Side-chain changes in a minibinder against 2-iminobutanoate/2-iminopropanoate deaminase

The target is a bacterial 2-iminobutanoate/2-iminopropanoate deaminase: MKEVIATPNAPQAIGPYSQARMFGDYLFTSGQIAIDPRTGEVVAGGIEAQSVQVMENLRQVLLAGGMSFDDVVKTTVFITNMDDFAAVNEVYGRYFTGKLPARSCVGVANLPKGVLVEIEVIAGSHSK

The starting binder has 91 residues: SEEMERRQEIVMRAVSAFIAEGLFDAFFRLRPAEDKAVAADKEKRRRFYEIVERYADRFERMKEELGPEEYKRELKKAAEELIRRLEELVR

The predicted pose of the binder on its target:
Amino acid sequence: MKEVIATPNAPQAIGPYSQARMFGDYLFTSGQIAIDPRTGEVVAGGIEAQSVQVMENLRQVLLAGGMSFDDVVKTTVFITNMDDFAAVNEVYGRYFTGKLPARSCVGVANLPKGVLVEIEVIAGSHSK
Amino acid sequence: SEEMERRQEIVMRAVSAFIAEGLFDAFFRLRPAEDKAVAADKEKRRRFYEIVERYADRFERMKEELGPEEYKRELKKAAEELIRRLEELVR
């Protein structure tokens, strides 16, 4: 099993980080922002479009690590405006159909490239 | 797996168009239909990705050939058409 997770279907790492790392039975993603991996650009639109793109980027990183949203145990959500929380929450909630992961949501001053939302997750393979 | 990544590349072509033009109803219907097709059988799975790929090709041609306003209108119609076909495929 690879320690370093990489996929062309999520934004390429453009600095000293990996899209995700595996350690033991756990996968740790970098924070995902609303870059369309096909164009390399931040998606047009507002918080709804950005939230969808972030969650789709997470899907691809999880898939590359052999996981799905059902394996996610922790999420951390960064937003630049807490008024956006309800909109982020509406998109976010569509991705979890079973047990909900633990979640932190925090407001921050700025995010890379001026995006509105960034999310990272920790996923774990299920014990049998 | 390589096959799953390749299939996701096909889906992402359509998804990218939906996100860019704000077609979230189509987007949120696509993923459940994909889940149903993958869970069903090899033929439905194969047909699902064939259909999506044909429409993704069509979306890209439309973007190249049409002006922005006409593209937006035609994309919305084609996206609704695609989703109805996919939902019918998976029941």

The site is mostly helical. Target Val43, Ala49, Val52 and Tyr95 offer a nonpolar surface among the charges of Glu48, Glu56, Arg59 and Arg94, while target loops contribute Pro8, Asn9, Asp36 and Arg38. The binder meets this site mainly with its first two helices. All structures here are computed rather than measured, as is every judgment that a change strengthens, weakens or maintains binding. Each mutant is made from, and compared with, the best design so far, called the incumbent.

1. Aspartate in place of Phe24, in binder helix 2, is expected to reduce affinity. The phenylalanine lies against target Glu48, Ala49 and Val52, whereas the mutant cannot be placed reliably. Aspartate probably gives up nonpolar contact while bringing a negative charge near Glu48.

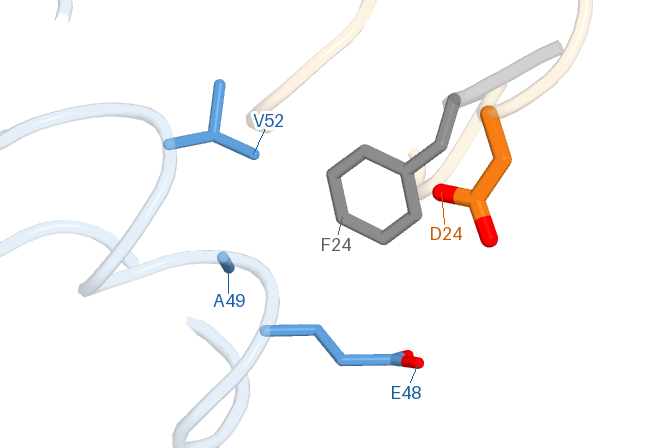
Aspartate (orange) in place of Phe24 (gray), laid onto the incumbent's pose, with target Glu48, Ala49 and Val52 (blue). The close-ups each come from a single predicted structure, whose polar contacts are dashed; only those that persist from model to model count as bonds in the text.

2. With arginine in place of Glu5, in helix 1, the binder is predicted to bind worse. Glu5 has a backbone hydrogen bond with target Asn9. No dependable complex emerges for the mutant, and that bond alone does not explain why a longer, positive side chain fares poorly.

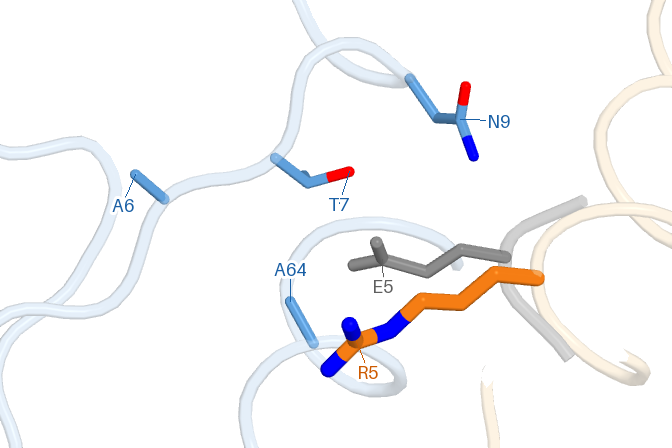
Arginine in place of Glu5, with target Ala6, Thr7, Asn9 and Ala64.

3. This mutant combines phenylalanine in place of Glu9, alanine in place of Ser16 and tyrosine in place of Phe24, and is predicted to bind worse. In the incumbent, Glu9 grazes target Pro8 and Asn9, Ser16 hydrogen-bonds to target Asp36, and Phe24 covers target Ala49 and Val52. Alanine cannot make a side-chain hydrogen bond, but the mutant's placement is uncertain and no single change can be blamed.

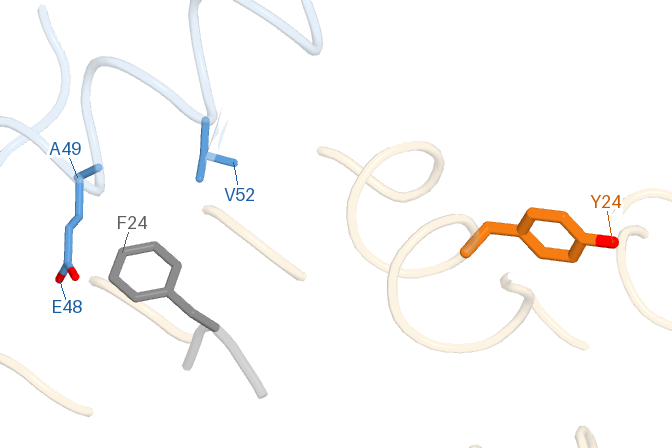
Tyrosine in place of Phe24, laid onto the incumbent's pose, with target Glu48, Ala49 and Val52.

4. Glutamate in place of Arg13, in helix 1, is expected to reduce affinity. Arg13 rests against target Arg38 despite their like charges, so a charge reversal might seem helpful, yet it yields no trustworthy binding geometry. Contact between the two long side chains may outweigh their repulsion.

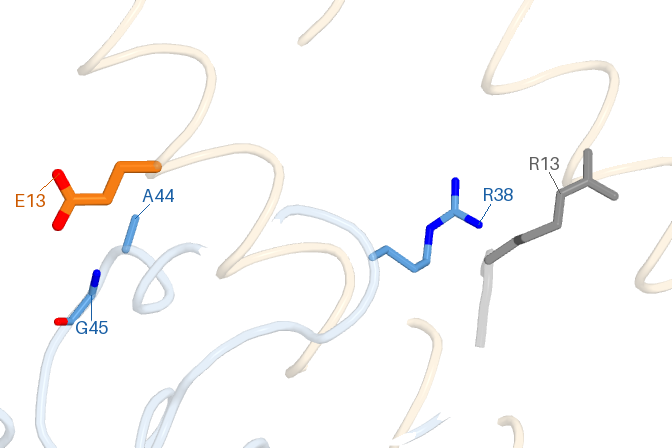
Glutamate in place of Arg13, laid onto the incumbent's pose, with target Arg38, Ala44 and Gly45.

5. Serine in place of Ala26, lysine in place of Arg29 and alanine in place of Glu64 are together expected to enhance affinity. These positions, in binder helices 2 and 3, have no consistent contact with the target before or after, so the interface offers no explanation. All three changes pass into the new incumbent, with their separate contributions unknown.

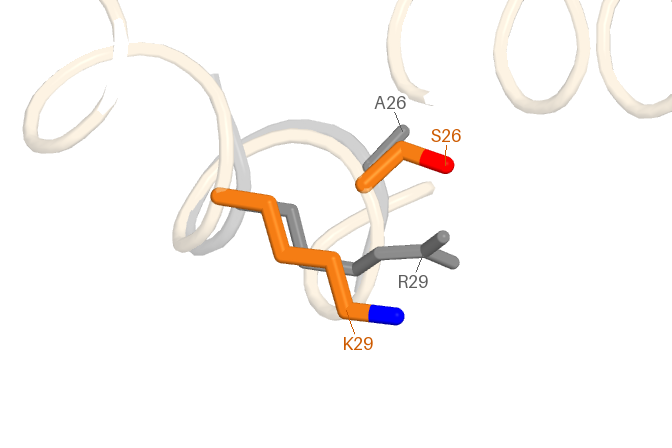
Serine in place of Ala26 and lysine in place of Arg29, with no target residue near enough to draw.

6. A mutant with glutamate in place of Met12, in helix 1, is predicted to bind far worse. The methionine fits among target Asn9, Pro37 and Gln60, and without it no reliable complex is found. A carboxylate is probably costly to shield from water where a flexible, nonpolar chain sits comfortably.

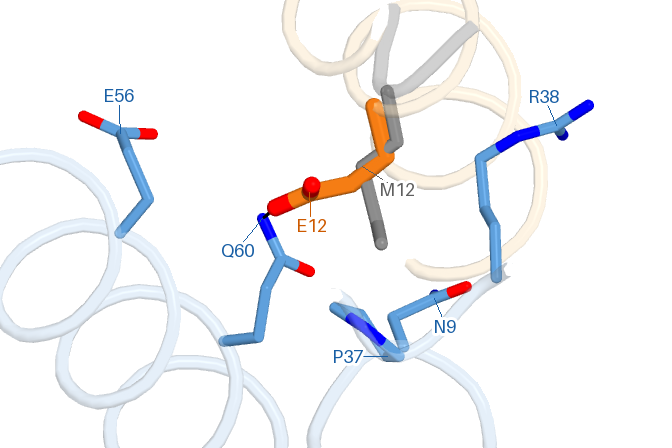
Glutamate in place of Met12, with target Asn9, Pro37, Arg38, Glu56 and Gln60.

7. With serine in place of Asp41, in a binder loop, the design is predicted to bind better. Neither residue engages the target steadily, so contacts do not account for the gain. Ser41 joins the incumbent.

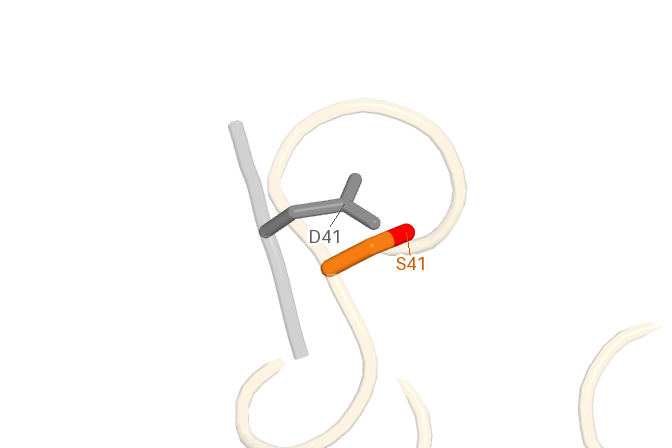
Serine in place of Asp41, with no target residue near enough to draw.

8. Glutamine in place of Glu5 is expected to leave affinity about the same. The backbone hydrogen bond with target Asn9 gives way to glancing contact with target Thr7 and Asn9. Neither that bond nor the negative charge appears essential, although arginine fares worse here. The incumbent keeps Glu5.

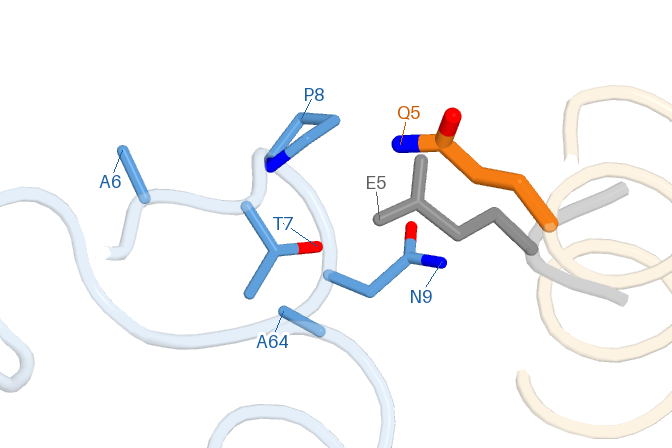
Glutamine in place of Glu5, with target Thr7, Pro8 and Asn9.

9. Arginine in place of Phe24 is expected to reduce affinity greatly. It forms salt bridges with target Glu48 and Glu90, but leaves target Ala49 and Val52 and approaches the positive charge of target Arg94. Binder Met12 also parts from target Gln60. The new ion pairs apparently cannot repay the loss of nonpolar packing.

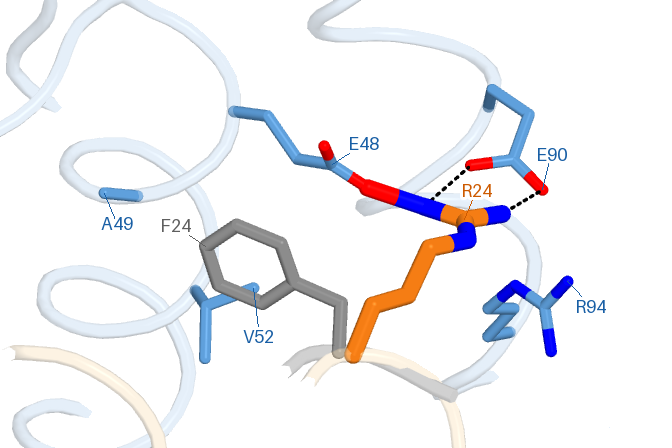
Arginine in place of Phe24, with target Glu48, Ala49, Val52, Glu90 and Arg94.

10. With glutamine in place of Ser16, in helix 1, predicted binding is essentially unchanged. The longer side chain keeps the hydrogen bond to target Asp36, leans against that residue and adds a bond to target Gln53. The cost of ordering a flexible amide may cancel these gains. Ser16 stays.

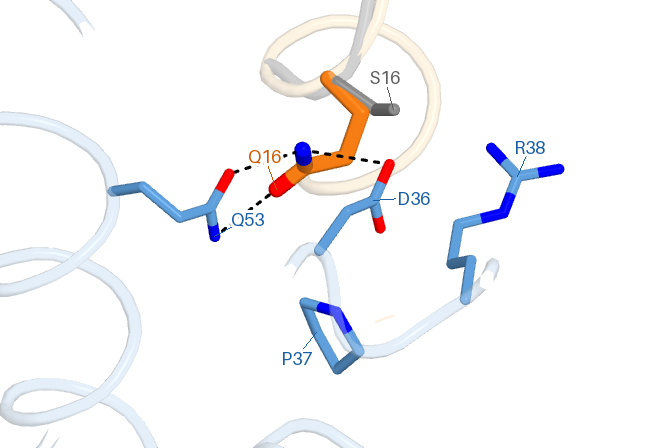
Glutamine in place of Ser16, with target Asp36, Pro37, Arg38 and Gln53.

11. Aspartate in place of Glu9, in helix 1, gives a mutant predicted to bind worse. Faint contact with target Pro8 and Asn9 is exchanged for a salt bridge to target Arg38, and binder Phe28 gains contact with target Tyr95. These apparent gains leave the decline unexplained.

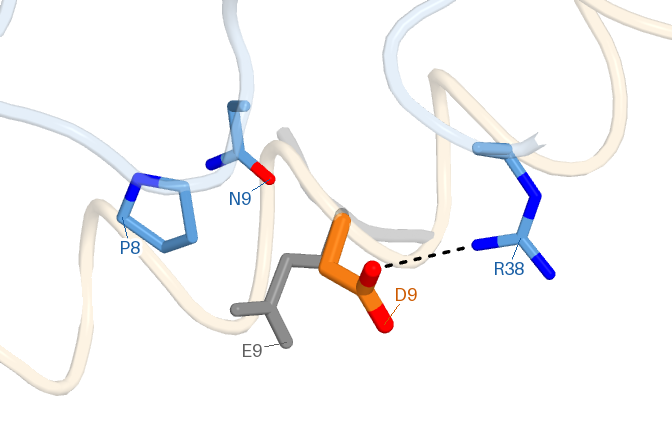
Aspartate in place of Glu9, with target Pro8, Asn9 and Arg38.

12. Threonine in place of Phe24 is expected to reduce affinity. It touches and hydrogen-bonds to target Glu48 but no longer covers target Ala49 and Val52, and binder Met12 again loses target Gln60. As with aspartate and arginine, a polar group seems a poor substitute for the broad, nonpolar ring.

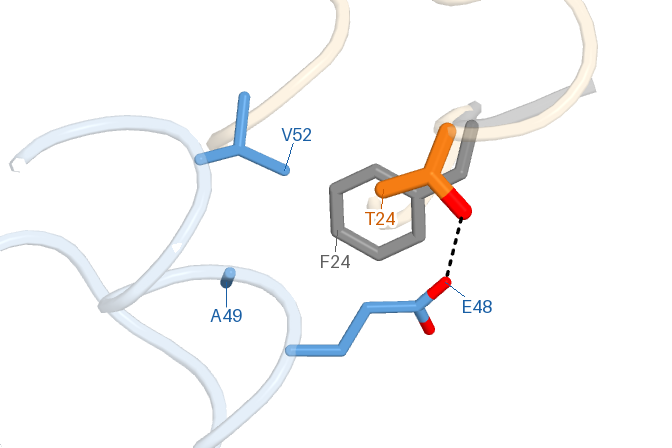
Threonine in place of Phe24, with target Glu48, Ala49 and Val52.

13. A mutant carrying asparagine in place of Ser16, isoleucine in place of Phe27 and asparagine in place of Phe28 is predicted to bind about as well as the incumbent. Asn16 rests on target Asp36 but hydrogen-bonds to target Gln53 instead. In helix 2, Ile27 only skims target Val52 and Glu56, which the ring presses against, while Asn28 keeps target Arg94 and loses Val52. Binder Met12 shifts from target Gln60 to Glu56. The two rings seem dispensable in this combination, though gains may mask losses. None of the changes is kept.

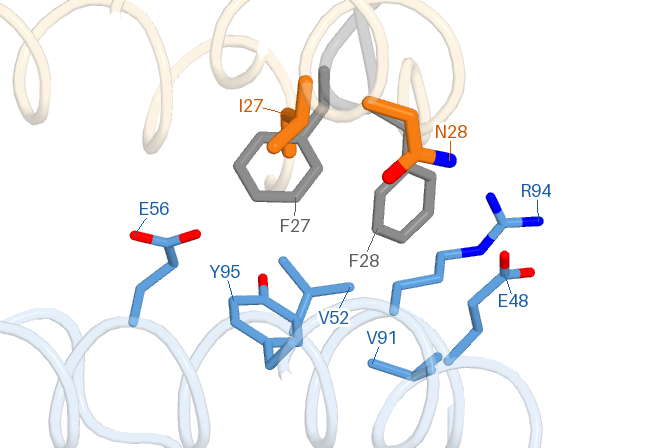
Asparagine in place of Phe28 and isoleucine in place of Phe27, with target Val52, Glu56, Arg94 and Tyr95.

14. With serine in place of Met12, the binder is predicted to bind worse. Serine gives up the contacts with target Asn9, Pro37 and Gln60 and merely brushes target Arg38. Taken with mutant 6, this suggests that losing nonpolar bulk is costly here and adding negative charge costlier still.

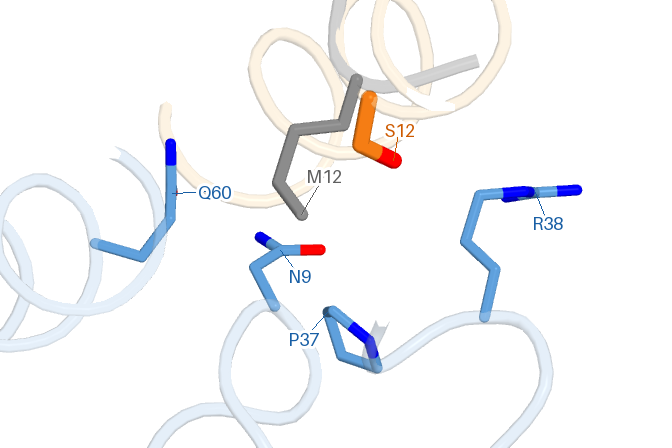
Serine in place of Met12, with target Asn9, Pro37, Arg38 and Gln60.

15. Phenylalanine in place of Met4, in helix 1, is expected to reduce affinity. Both side chains lie against target Leu63, but neighboring binder Glu5 loses its backbone hydrogen bond with target Asn9. The rigid ring may shift this end of the helix, since mutant 8 loses the same bond without evident penalty.

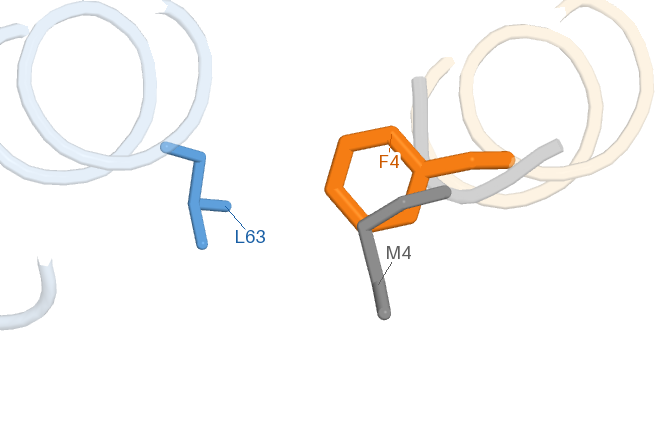
Phenylalanine in place of Met4, with target Leu63.

16. Threonine in place of Ile19, in helix 1, yields a mutant predicted to bind far worse. Isoleucine nestles among target Val43, Ala49, Val52 and Gln53, whereas the mutant has no convincing placement. Threonine is also branched but is smaller and polar, so it probably underfills this largely nonpolar patch.

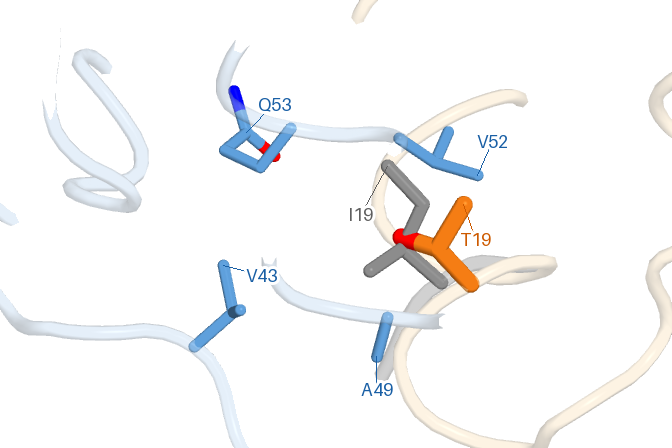
Threonine in place of Ile19, with target Val43, Ala49, Val52 and Gln53.

17. Valine in place of Phe27 is expected to enhance affinity greatly. The ring's packing against target Val52 and Glu56 gives way to light contact with these residues and target Tyr95. Elsewhere, binder Glu5, Val15 and Phe28 gain contact with target Pro8, Glu56 and Tyr95, respectively, while binder Met12 loses target Gln60. The smaller side chain may let the helices settle more snugly. Isoleucine shows no such benefit in mutant 13, but it is larger and comes with other changes. Val27 enters the incumbent.

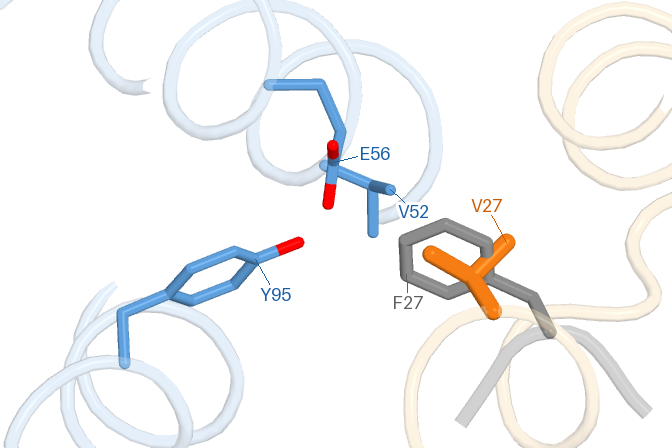
Valine in place of Phe27, with target Val52, Glu56 and Tyr95.

The best design overall is mutant 17, which carries Ser26, Val27, Lys29, Ser41 and Ala64 and is predicted to bind far better than the start. Its sequence is: SEEMERRQEIVMRAVSAFIAEGLFDSVFKLRPAEDKAVAASKEKRRRFYEIVERYADRFERMKAELGPEEYKRELKKAAEELIRRLEELVR

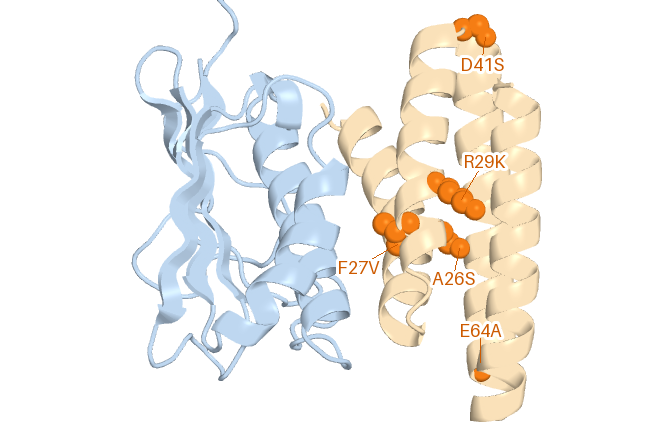
The final complex, with the target pale blue, the binder pale orange and side chains that differ from the start as orange spheres.

Against this target, the predictions favor large nonpolar side chains at binder positions 19 and 24, with isoleucine and phenylalanine covering target Ala49 and Val52, and a compact valine at position 27. They also prefer Met4, Met12 and Arg13 in the binder to the alternatives tried, although neither methionine is a prominent contact in the final complex. Polar links complete the modelled interface: binder Gln8, Ser16, Arg31 and Glu60 pair with target Gln60, Asp36, Glu56 and Arg38, respectively. Of these four, only position 16 is varied, and it accepts glutamine as well as serine. The predictions disfavor polar or charged replacements at binder positions 12, 19 and 24, charge reversals at 5 and 13, aspartate at 9 and phenylalanine at 4, and they do not reward salt bridges bought at the expense of the central nonpolar packing.